The target is the FAD assembly factor SdhE from Sterolibacterium.

Target sequence: MNMNPPVLSPGRLRWHSRRALLELDLVLERFWQRQEQDGKPLDDEQAQILGELLQLEDHDLWDMLCGRQAVADPRWQALVATLAKV

Starting nanobody, numbered sequentially along the chain: QVQLVESGGGLVQAGGSLRLSCAASGNIFDLYYIGWYRQTPGSQRELVATIRSYKGSDAGNTNYVDSVKGRFTISGDNAKNTVYLQMSSLKPEDTAVYYCNLEQFNEVTDDYTKYWGQGTQVTVSS

Predicted structure:
Amino acid sequence: MNMNPPVLSPGRLRWHSRRALLELDLVLERFWQRQEQDGKPLDDEQAQILGELLQLEDHDLWDMLCGRQAVADPRWQALVATLAKV
Amino acid sequence: QVQLVESGGGLVQAGGSLRLSCAASGNIFDLYYIGWYRQTPGSQRELVATIRSYKGSDAGNTNYVDSVKGRFTISGDNAKNTVYLQMSSLKPEDTAVYYCNLEQFNEVTDDYTKYWGQGTQVTVSS
Repeated sequence: MNMNPPVLSPGRLRWHSRRALLELDLVLERFWQRQEQDGKPLDDEQAQILGELLQLEDHDLWDMLCGRQAVADPRWQALVATLAKV
Repeated sequence: QVQLVESGGGLVQAGGSLRLSCAASGNIFDLYYIGWYRQTPGSQRELVATIRSYKGSDAGNTNYVDSVKGRFTISGDNAKNTVYLQMSSLKPEDTAVYYCNLEQFNEVTDDYTKYWGQGTQVTVSS
């Protein structure tokens, strides 16, 4: 039985985007600034995927963003590509 | 709902020291992230240092950008709701307006808020 975890609120997603690894923390801050400037909220699928990425440890997420690790789930590819460009 | 007031800036000779303060008033949550940023005219604000309350055991976890490591120290005094930036070995390139930023989160209500102070000028003469 494969059930997706609940979609996290925007506030909780913002809070979990603050990271101990400084380079990753700065990427996520830039992402949120652009999201807020664009005025387009994340839809449920984007929020679900971001929540999954934020459950990764800092080094695993960072290595995926900088290309040292392959994207582990095909569903993540679009958001990972977005985060890598911020 | 929260106000931040920076103080402690001023004019100092290269090699000197200053201590900046960021005093917070209002409804401060237990989970918070505080950053010092700086900005020169014509540039975007850049991060300088951070301190966070994060998952209890990481309370007081700090980070610094490379250009200030070993020269600046961020610290907190929870009894006064104040965060400090101790700046030593100051260089003319450290000249900027310094801002503090508070982000905080309430786990029960999912309330996330972000605040900025008005800034304090630091000028380092050669």

All structures and binding outcomes here are computed predictions, not measurements.

## Trial 1

The starting nanobody, our first reference, receives p.Leu31Ile + p.Phe105Tyr + p.Tyr112Glu. All three original residues touch SdhE Trp15, and Tyr112 hydrogen-bonds to SdhE Arg14. The variant is expected to be a much weaker binder. The model cannot place it reliably, perhaps because the aromatic pair in CDR3 is disrupted.

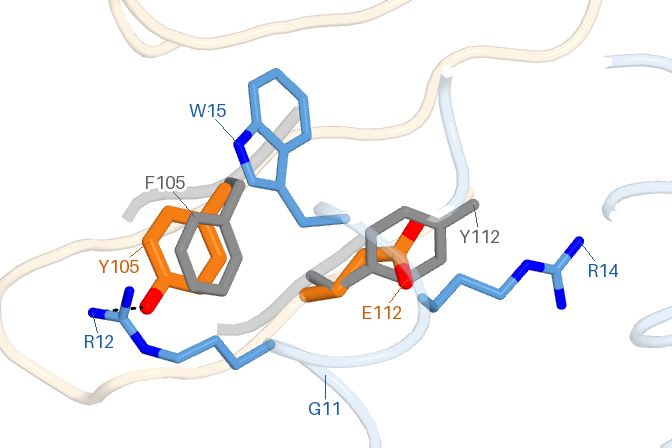
Substitutions p.Phe105Tyr + p.Tyr112Glu (old side chains gray, new orange) beside SdhE Gly11, Arg12, Arg14 and Trp15 (blue). Here and below, any dashes link polar atoms that lie close in one sampled model; only those that persist from model to model count as bonds in the text.

## Trial 2

In p.Glu103Asp + p.Asp110Ser + p.Tyr112Leu, the original acids pair with SdhE Arg18 and Arg12 respectively, while the tyrosine covers SdhE Gly11, Arg14 and Trp15. The result is a predicted loss. Asp103 keeps its salt bridge, but Ser110 only grazes the target and Leu112 cannot hydrogen-bond. These lost polar contacts may be responsible.

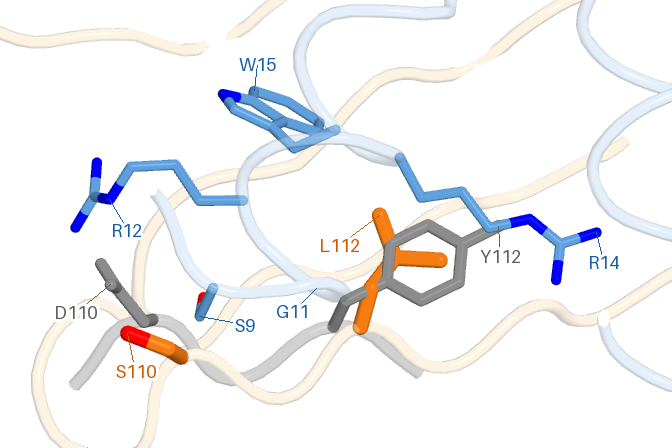
Substitutions p.Asp110Ser + p.Tyr112Leu near SdhE Ser9, Arg12, Arg14 and Trp15.

## Trial 3

The substitutions p.Tyr33Phe + p.Asp110Glu + p.Lys114Asp alter the polar partners of SdhE Asp25, Arg12 and Glu29, respectively. Binding is less likely, by the model. Glu110 preserves its salt bridge, so the likelier costs are Phe33's missing hydroxyl and the bridge lost at binder position 114.

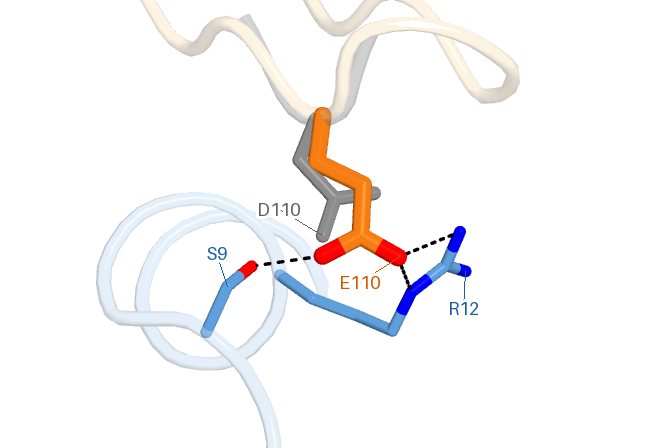
Substitution p.Asp110Glu with SdhE Ser9 and Arg12.

## Trial 4

Next comes p.Leu31Val + p.Tyr54Arg + p.Phe105Ala. Leu31 touches SdhE Trp15, Tyr54 has no lasting partner, and Phe105 rests against SdhE Gly11, Arg12 and Trp15. A large loss is predicted. Val31 keeps its contact, but Ala105 reaches only the tryptophan and hydrogen bonds vanish elsewhere, suggesting that the phenyl ring helps seat CDR3.

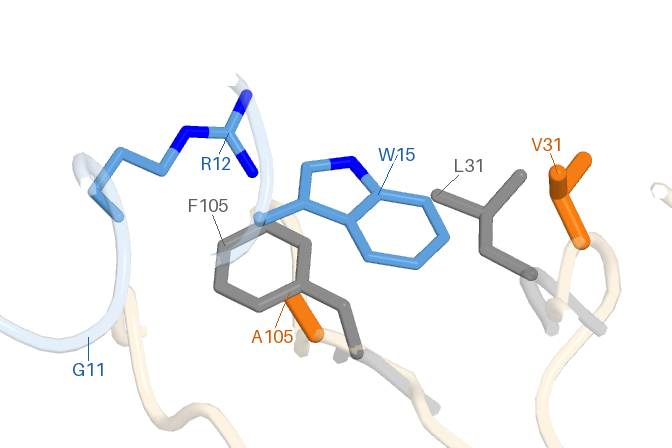
Substitutions p.Leu31Val + p.Phe105Ala beside SdhE Gly11, Arg12 and Trp15.

## Trial 5

Before p.Arg52Lys + p.Gln104Phe + p.Asp110Glu, Arg52 hydrogen-bonds to the SdhE Arg19 backbone, Gln104 brushes SdhE Trp15, and Asp110 engages SdhE Ser9 and Arg12. The variant is expected to be a stronger binder and becomes the reference. Lys52 lies against SdhE Trp15 and Arg18, bonding to the latter's backbone. Glu110 retains both partners, while Phe104 has none. The lysine's packing may help, but its effect is not isolated.

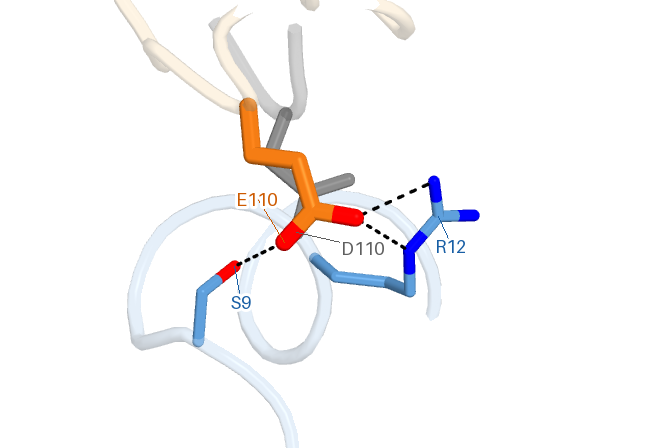
Substitution p.Asp110Glu beside SdhE Ser9 and Arg12.

## Trial 6

With p.Leu31Asn + p.Tyr33Asp + p.Glu110Asp, the binder gives up a leucine on SdhE Trp15, a tyrosine bonded to SdhE Arg18 and Asp25, and a glutamate paired with SdhE Arg12. The predicted loss is large. The binder shifts, and Asp33 takes over binder Glu103's salt bridge to SdhE Arg18. Merely relocating that bridge probably cannot repay the loss of a ring.

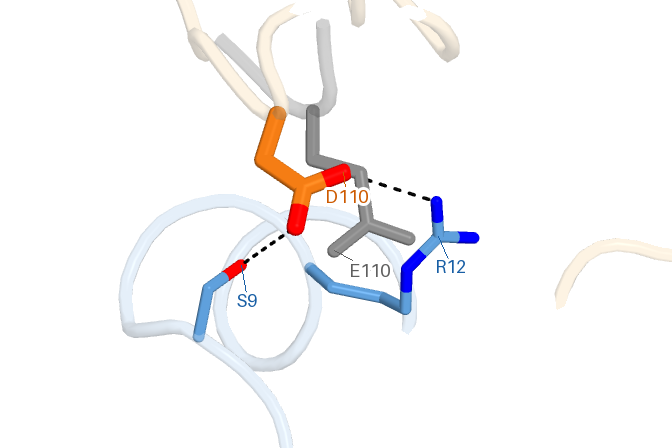
Substitution p.Glu110Asp with SdhE Ser9 and Arg12.

## Trial 7

In p.Lys52Arg + p.Glu103Ser + p.Phe105Leu, the original lysine and glutamate hold SdhE Arg18, and the phenylalanine covers SdhE Gly11, Arg12 and Trp15. The model finds binding far less likely. Leu105 keeps the same neighbors, but Arg52 lacks the backbone bond and Ser103 offers only a hydrogen bond in place of a salt bridge. A looser hold on SdhE Arg18 is a plausible cause.

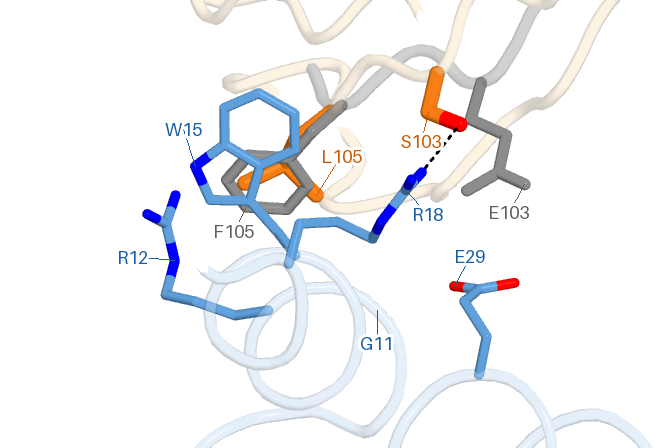
Substitutions p.Glu103Ser + p.Phe105Leu near SdhE Arg12, Trp15, Arg18 and Glu29.

## Trial 8

The set p.Leu31Asp + p.Lys52Arg + p.Glu103Asp changes the leucine on SdhE Trp15 and the same two partners of SdhE Arg18. It brings a predicted gain and becomes the reference. Asp31 only skims the tryptophan, but Arg52 keeps the backbone bond, Asp103 keeps the salt bridge, and binder Glu107 now pairs with SdhE Arg12. Added negative charge may suit this arginine-rich surface. Trial 7 also carried Arg52, so that substitution alone does not decide the outcome.

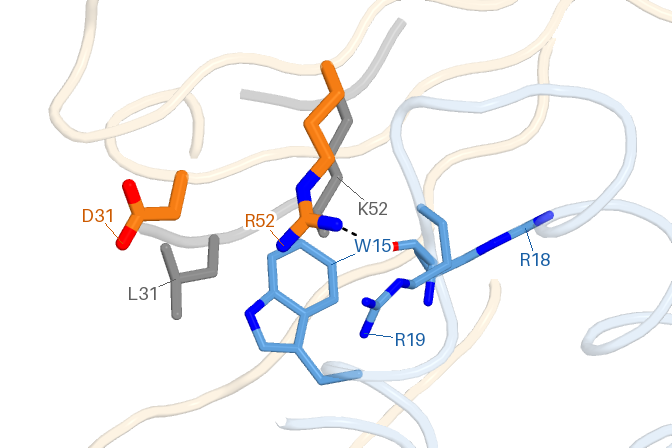
Substitutions p.Leu31Asp + p.Lys52Arg beside SdhE Trp15, Arg18 and Arg19.

## Trial 9

None of the residues replaced in p.Ile34Thr + p.Asp58Tyr + p.Phe104Gln touches SdhE consistently. The variant is more likely to bind, by the model, and becomes the reference. Gln104 brushes SdhE Trp15 and framework Leu47 meets SdhE Leu26, while binder Tyr33 and Arg52 lose their bonds to SdhE Asp25 and Arg18, respectively. These contacts do not explain the gain.

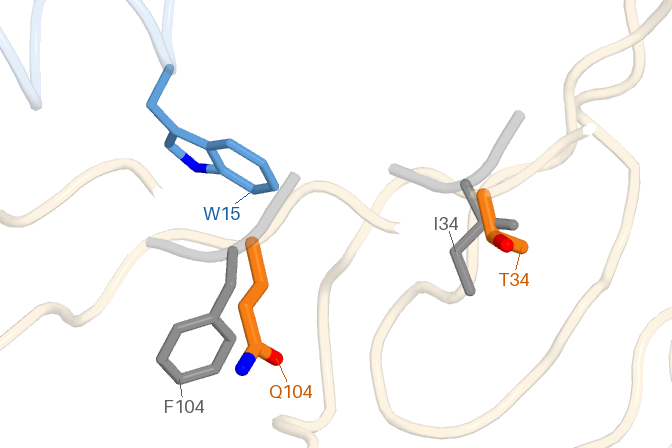
Substitutions p.Ile34Thr + p.Phe104Gln with SdhE Trp15.

## Trial 10

Here p.Arg52Lys + p.Phe105Tyr + p.Tyr112Arg replaces an arginine grazing SdhE Trp15 and both rings covering SdhE Gly11 and Trp15. A much weaker binder is expected, and no dependable complex emerges. Arg112 may be repelled by the target's arginines, or Tyr105's hydroxyl may lack room.

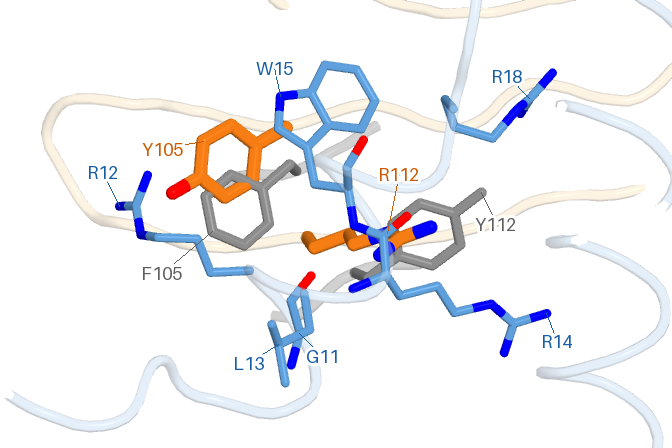
Substitutions p.Phe105Tyr + p.Tyr112Arg, overlaid on the reference pose, near SdhE Arg12, Arg14, Trp15 and Arg18.

## Trial 11

The substitutions p.Tyr33Asn + p.Phe105Trp + p.Tyr112Ile exchange the rings surrounding SdhE Trp15; both tyrosines also hydrogen-bond to SdhE Arg18. The model predicts a large loss and leaves the binder's placement uncertain. Removing two rings while enlarging the third probably spoils the fit.

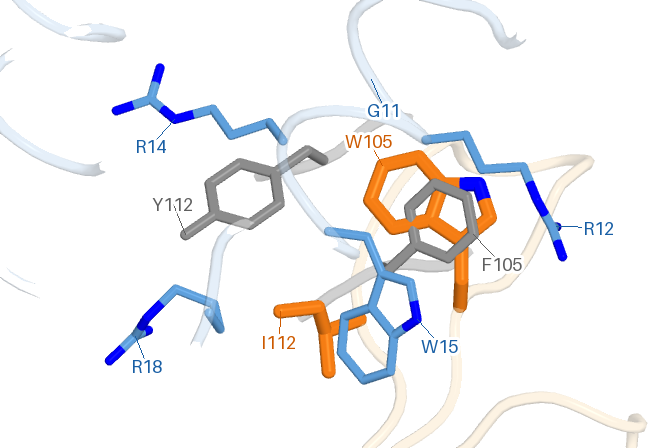
Substitutions p.Phe105Trp + p.Tyr112Ile near SdhE Gly11, Trp15 and Arg18.

## Trial 12

Before p.Tyr33Arg + p.Val108Ala + p.Lys114Asp, Tyr33 lies against SdhE Trp15 and Arg18, Val108 has no regular partner, and Lys114 pairs with SdhE Glu29. Modelled binding becomes far less likely. No reliable structure results, but Arg33 and Asp114 could each face a like charge.

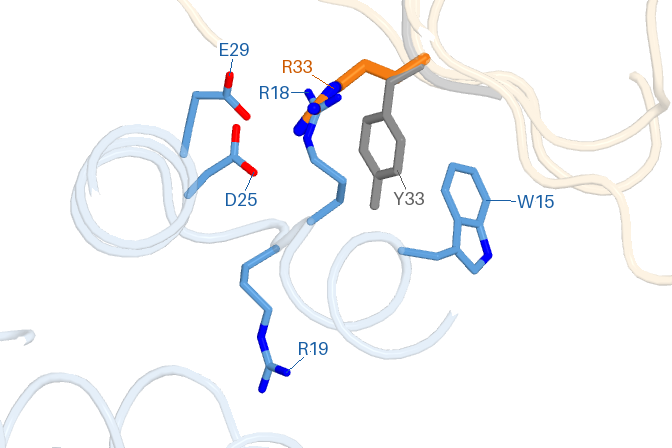
Substitution p.Tyr33Arg, overlaid on the reference pose, near SdhE Trp15, Arg18 and Asp25.

## Trial 13

All three residues replaced in p.Asp31Gly + p.Tyr32Arg + p.Tyr112Phe touch SdhE Trp15, Tyr32 only lightly. This variant is expected to be much weaker. Gly31 and Arg32 scarcely reach the tryptophan, and Phe112 keeps its packing but loses the hydrogen bond to SdhE Arg18. Both the missing hydroxyl and a more positive CDR1 could contribute.

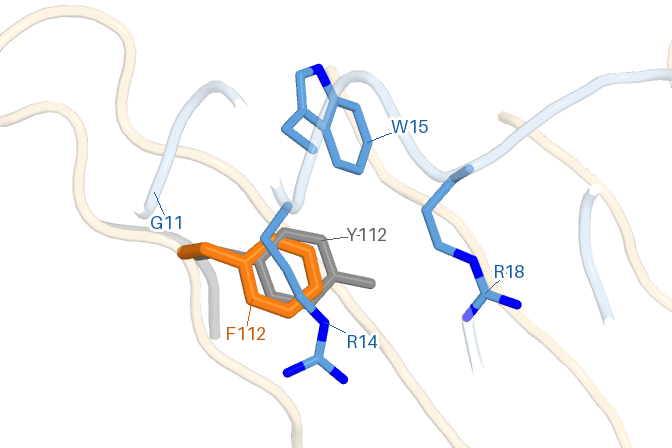
Substitution p.Tyr112Phe beside SdhE Gly11, Arg14, Trp15 and Arg18.

## Trial 14

The set p.Tyr33Arg + p.Asp103Leu + p.Tyr112Asn replaces the polar partners of SdhE Arg18. A predicted loss follows. The binder shifts, with Arg33 and Asn112 still hydrogen-bonding to that arginine. Leu103 cannot form the salt bridge, however, and framework Leu47 and Asn63 lose their contacts, which may outweigh the new ones made by binder Asp31 and Tyr37.

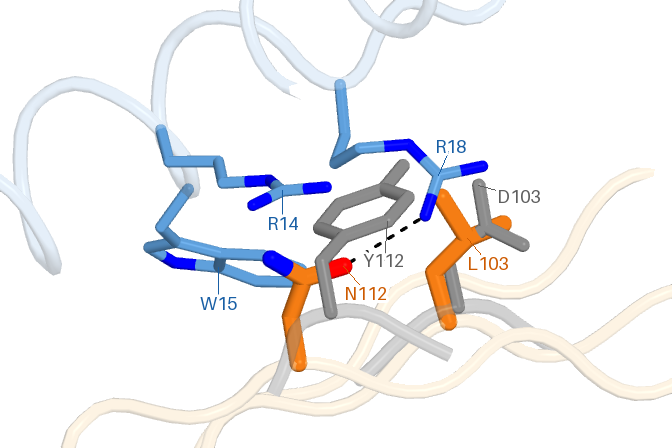
Substitutions p.Asp103Leu + p.Tyr112Asn near SdhE Arg14, Trp15 and Arg18, with the reference overlaid on the new pose.

## Trial 15

In p.Tyr33Gln + p.Thr50Asp + p.Lys114Gln, the original tyrosine rests on SdhE Trp15 and Arg18, the threonine skims that arginine, and the lysine pairs with SdhE Glu29. Binding is far less likely, by the model, which finds no convincing arrangement. Presumably glutamine replaces neither the ring nor the charge.

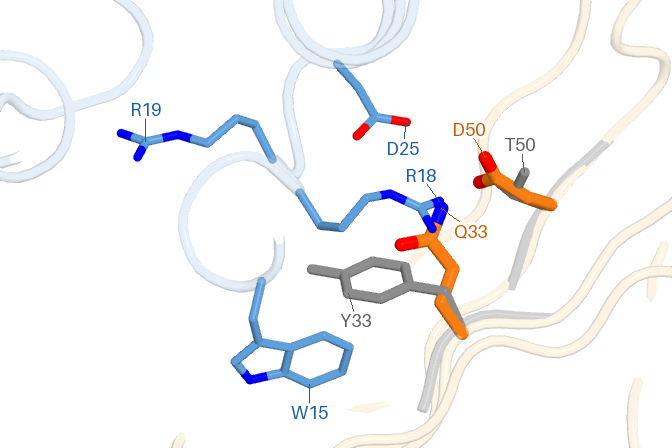
Substitutions p.Tyr33Gln + p.Thr50Asp, overlaid on the reference pose, near SdhE Trp15 and Arg18.

## Trial 16

Next is p.Asp31Tyr + p.Thr113Tyr + p.Lys114Glu. Asp31 touches SdhE Trp15, Thr113 has no stable contact, and Lys114 sits between SdhE Arg14 and Glu29. The outcome is a large predicted loss. Glu114 now pairs with the arginine but faces the glutamate's like charge, while Tyr31 only grazes the tryptophan. Either change may be costly.

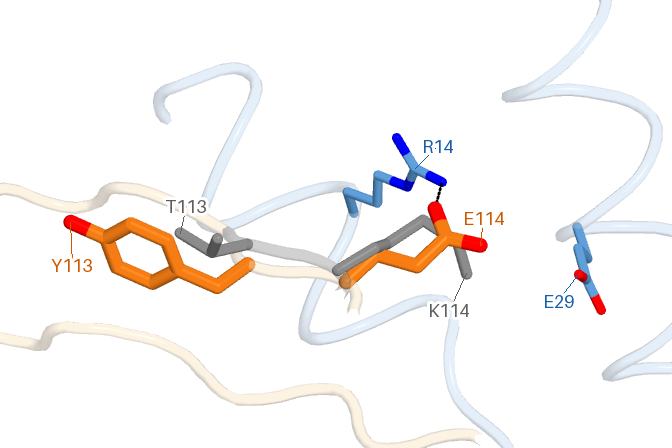
Substitutions p.Thr113Tyr + p.Lys114Glu with SdhE Arg14 and Glu29.

## Trial 17

With p.Tyr33Glu + p.Arg52Trp + p.Glu107Trp, the binder exchanges one close and one glancing neighbor of SdhE Trp15, plus an acid paired with SdhE Arg12. It is expected to be far weaker and cannot be placed with confidence. The lost tyrosine, lost salt bridge and added bulk are all possible causes.

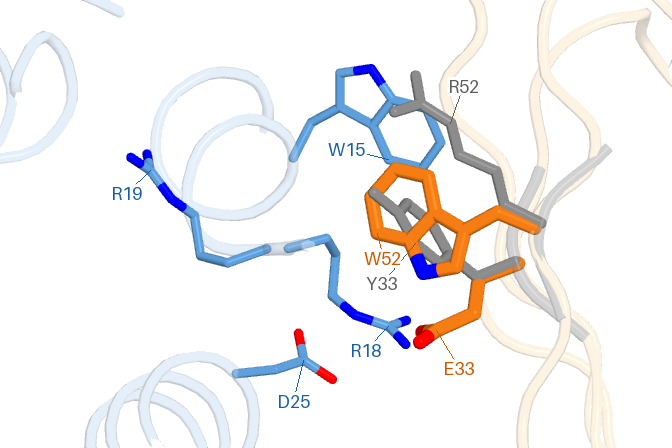
Substitutions p.Tyr33Glu + p.Arg52Trp, overlaid on the reference pose, near SdhE Trp15, Arg18 and Asp25.

## Trial 18

The substitutions p.Tyr33Glu + p.Phe105Trp + p.Tyr112Gln revisit the rings around SdhE Trp15. The predicted loss is large, with no trustworthy complex. As in trial 11, nonaromatic side chains seem poor replacements for the tyrosines, although both trials also carry Trp105.

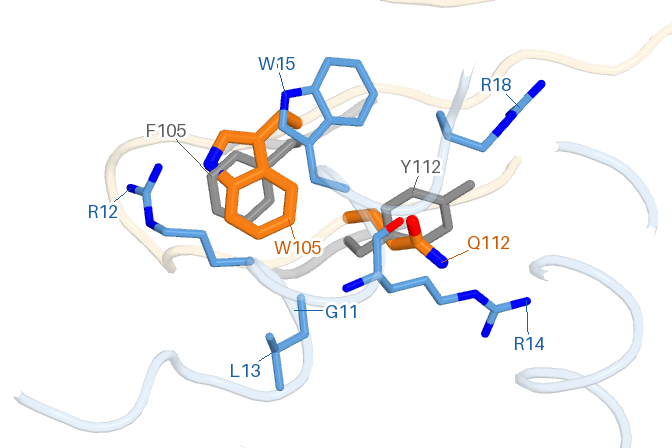
Substitutions p.Phe105Trp + p.Tyr112Gln beside SdhE Gly11, Arg14, Trp15 and Arg18.

## Trial 19

Before p.Asp31Ile + p.Glu110His + p.Tyr112Gln, Asp31 and Tyr112 touch SdhE Trp15, while Glu110 engages SdhE Ser9 and Arg12. The model makes binding much less likely and leaves the contacts unresolved. Removing two acids and a ring probably harms both charge pairing and packing.

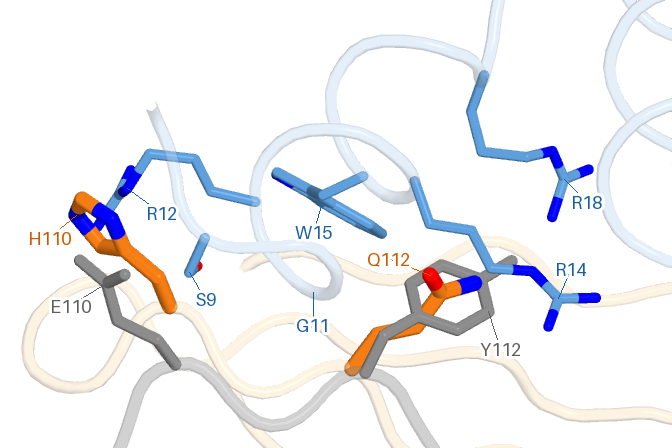
Substitutions p.Glu110His + p.Tyr112Gln near SdhE Ser9, Arg12, Trp15 and Arg18.

## What SdhE wants from a binder

The best design comes from trial 9 and is expected to be a much stronger binder than the start. Its net changes are p.Leu31Asp + p.Ile34Thr + p.Asp58Tyr + p.Glu103Asp + p.Asp110Glu.

Final sequence: QVQLVESGGGLVQAGGSLRLSCAASGNIFDDYYTGWYRQTPGSQRELVATIRSYKGSYAGNTNYVDSVKGRFTISGDNAKNTVYLQMSSLKPEDTAVYYCNLDQFNEVTEDYTKYWGQGTQVTVSS

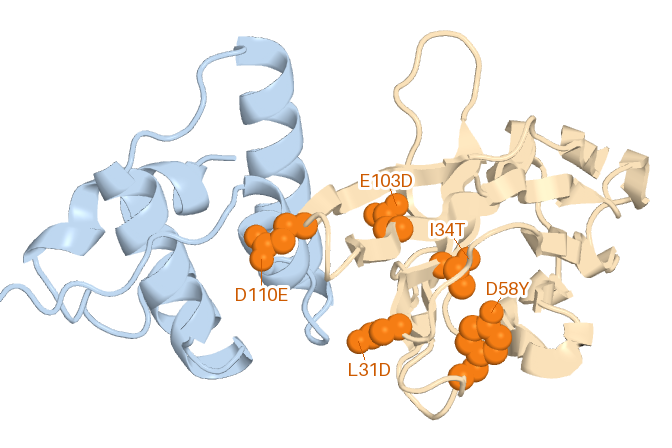
The final complex, with SdhE pale blue, the binder pale orange and the changed side chains as orange spheres.

The predictions favor aromatic rings around SdhE Trp15, supplied by binder Tyr33, Phe105 and Tyr112, with both tyrosines also hydrogen-bonding to SdhE Arg18. They favor acids facing the target's arginines: binder position 103 for Arg18, and positions 107 and 110 for Arg12. Aspartate also appears to suit binder position 31. At the edges, binder Lys114 pairs with SdhE Glu29, Leu47 meets SdhE Leu26, and Asn63 contacts SdhE Ala20 and Leu22.

The predictions argue against replacing those three rings, neutralizing those acids, or removing the positive charge at binder position 114. Because every trial combines substitutions, these preferences are inferred from recurring patterns, not from isolated effects.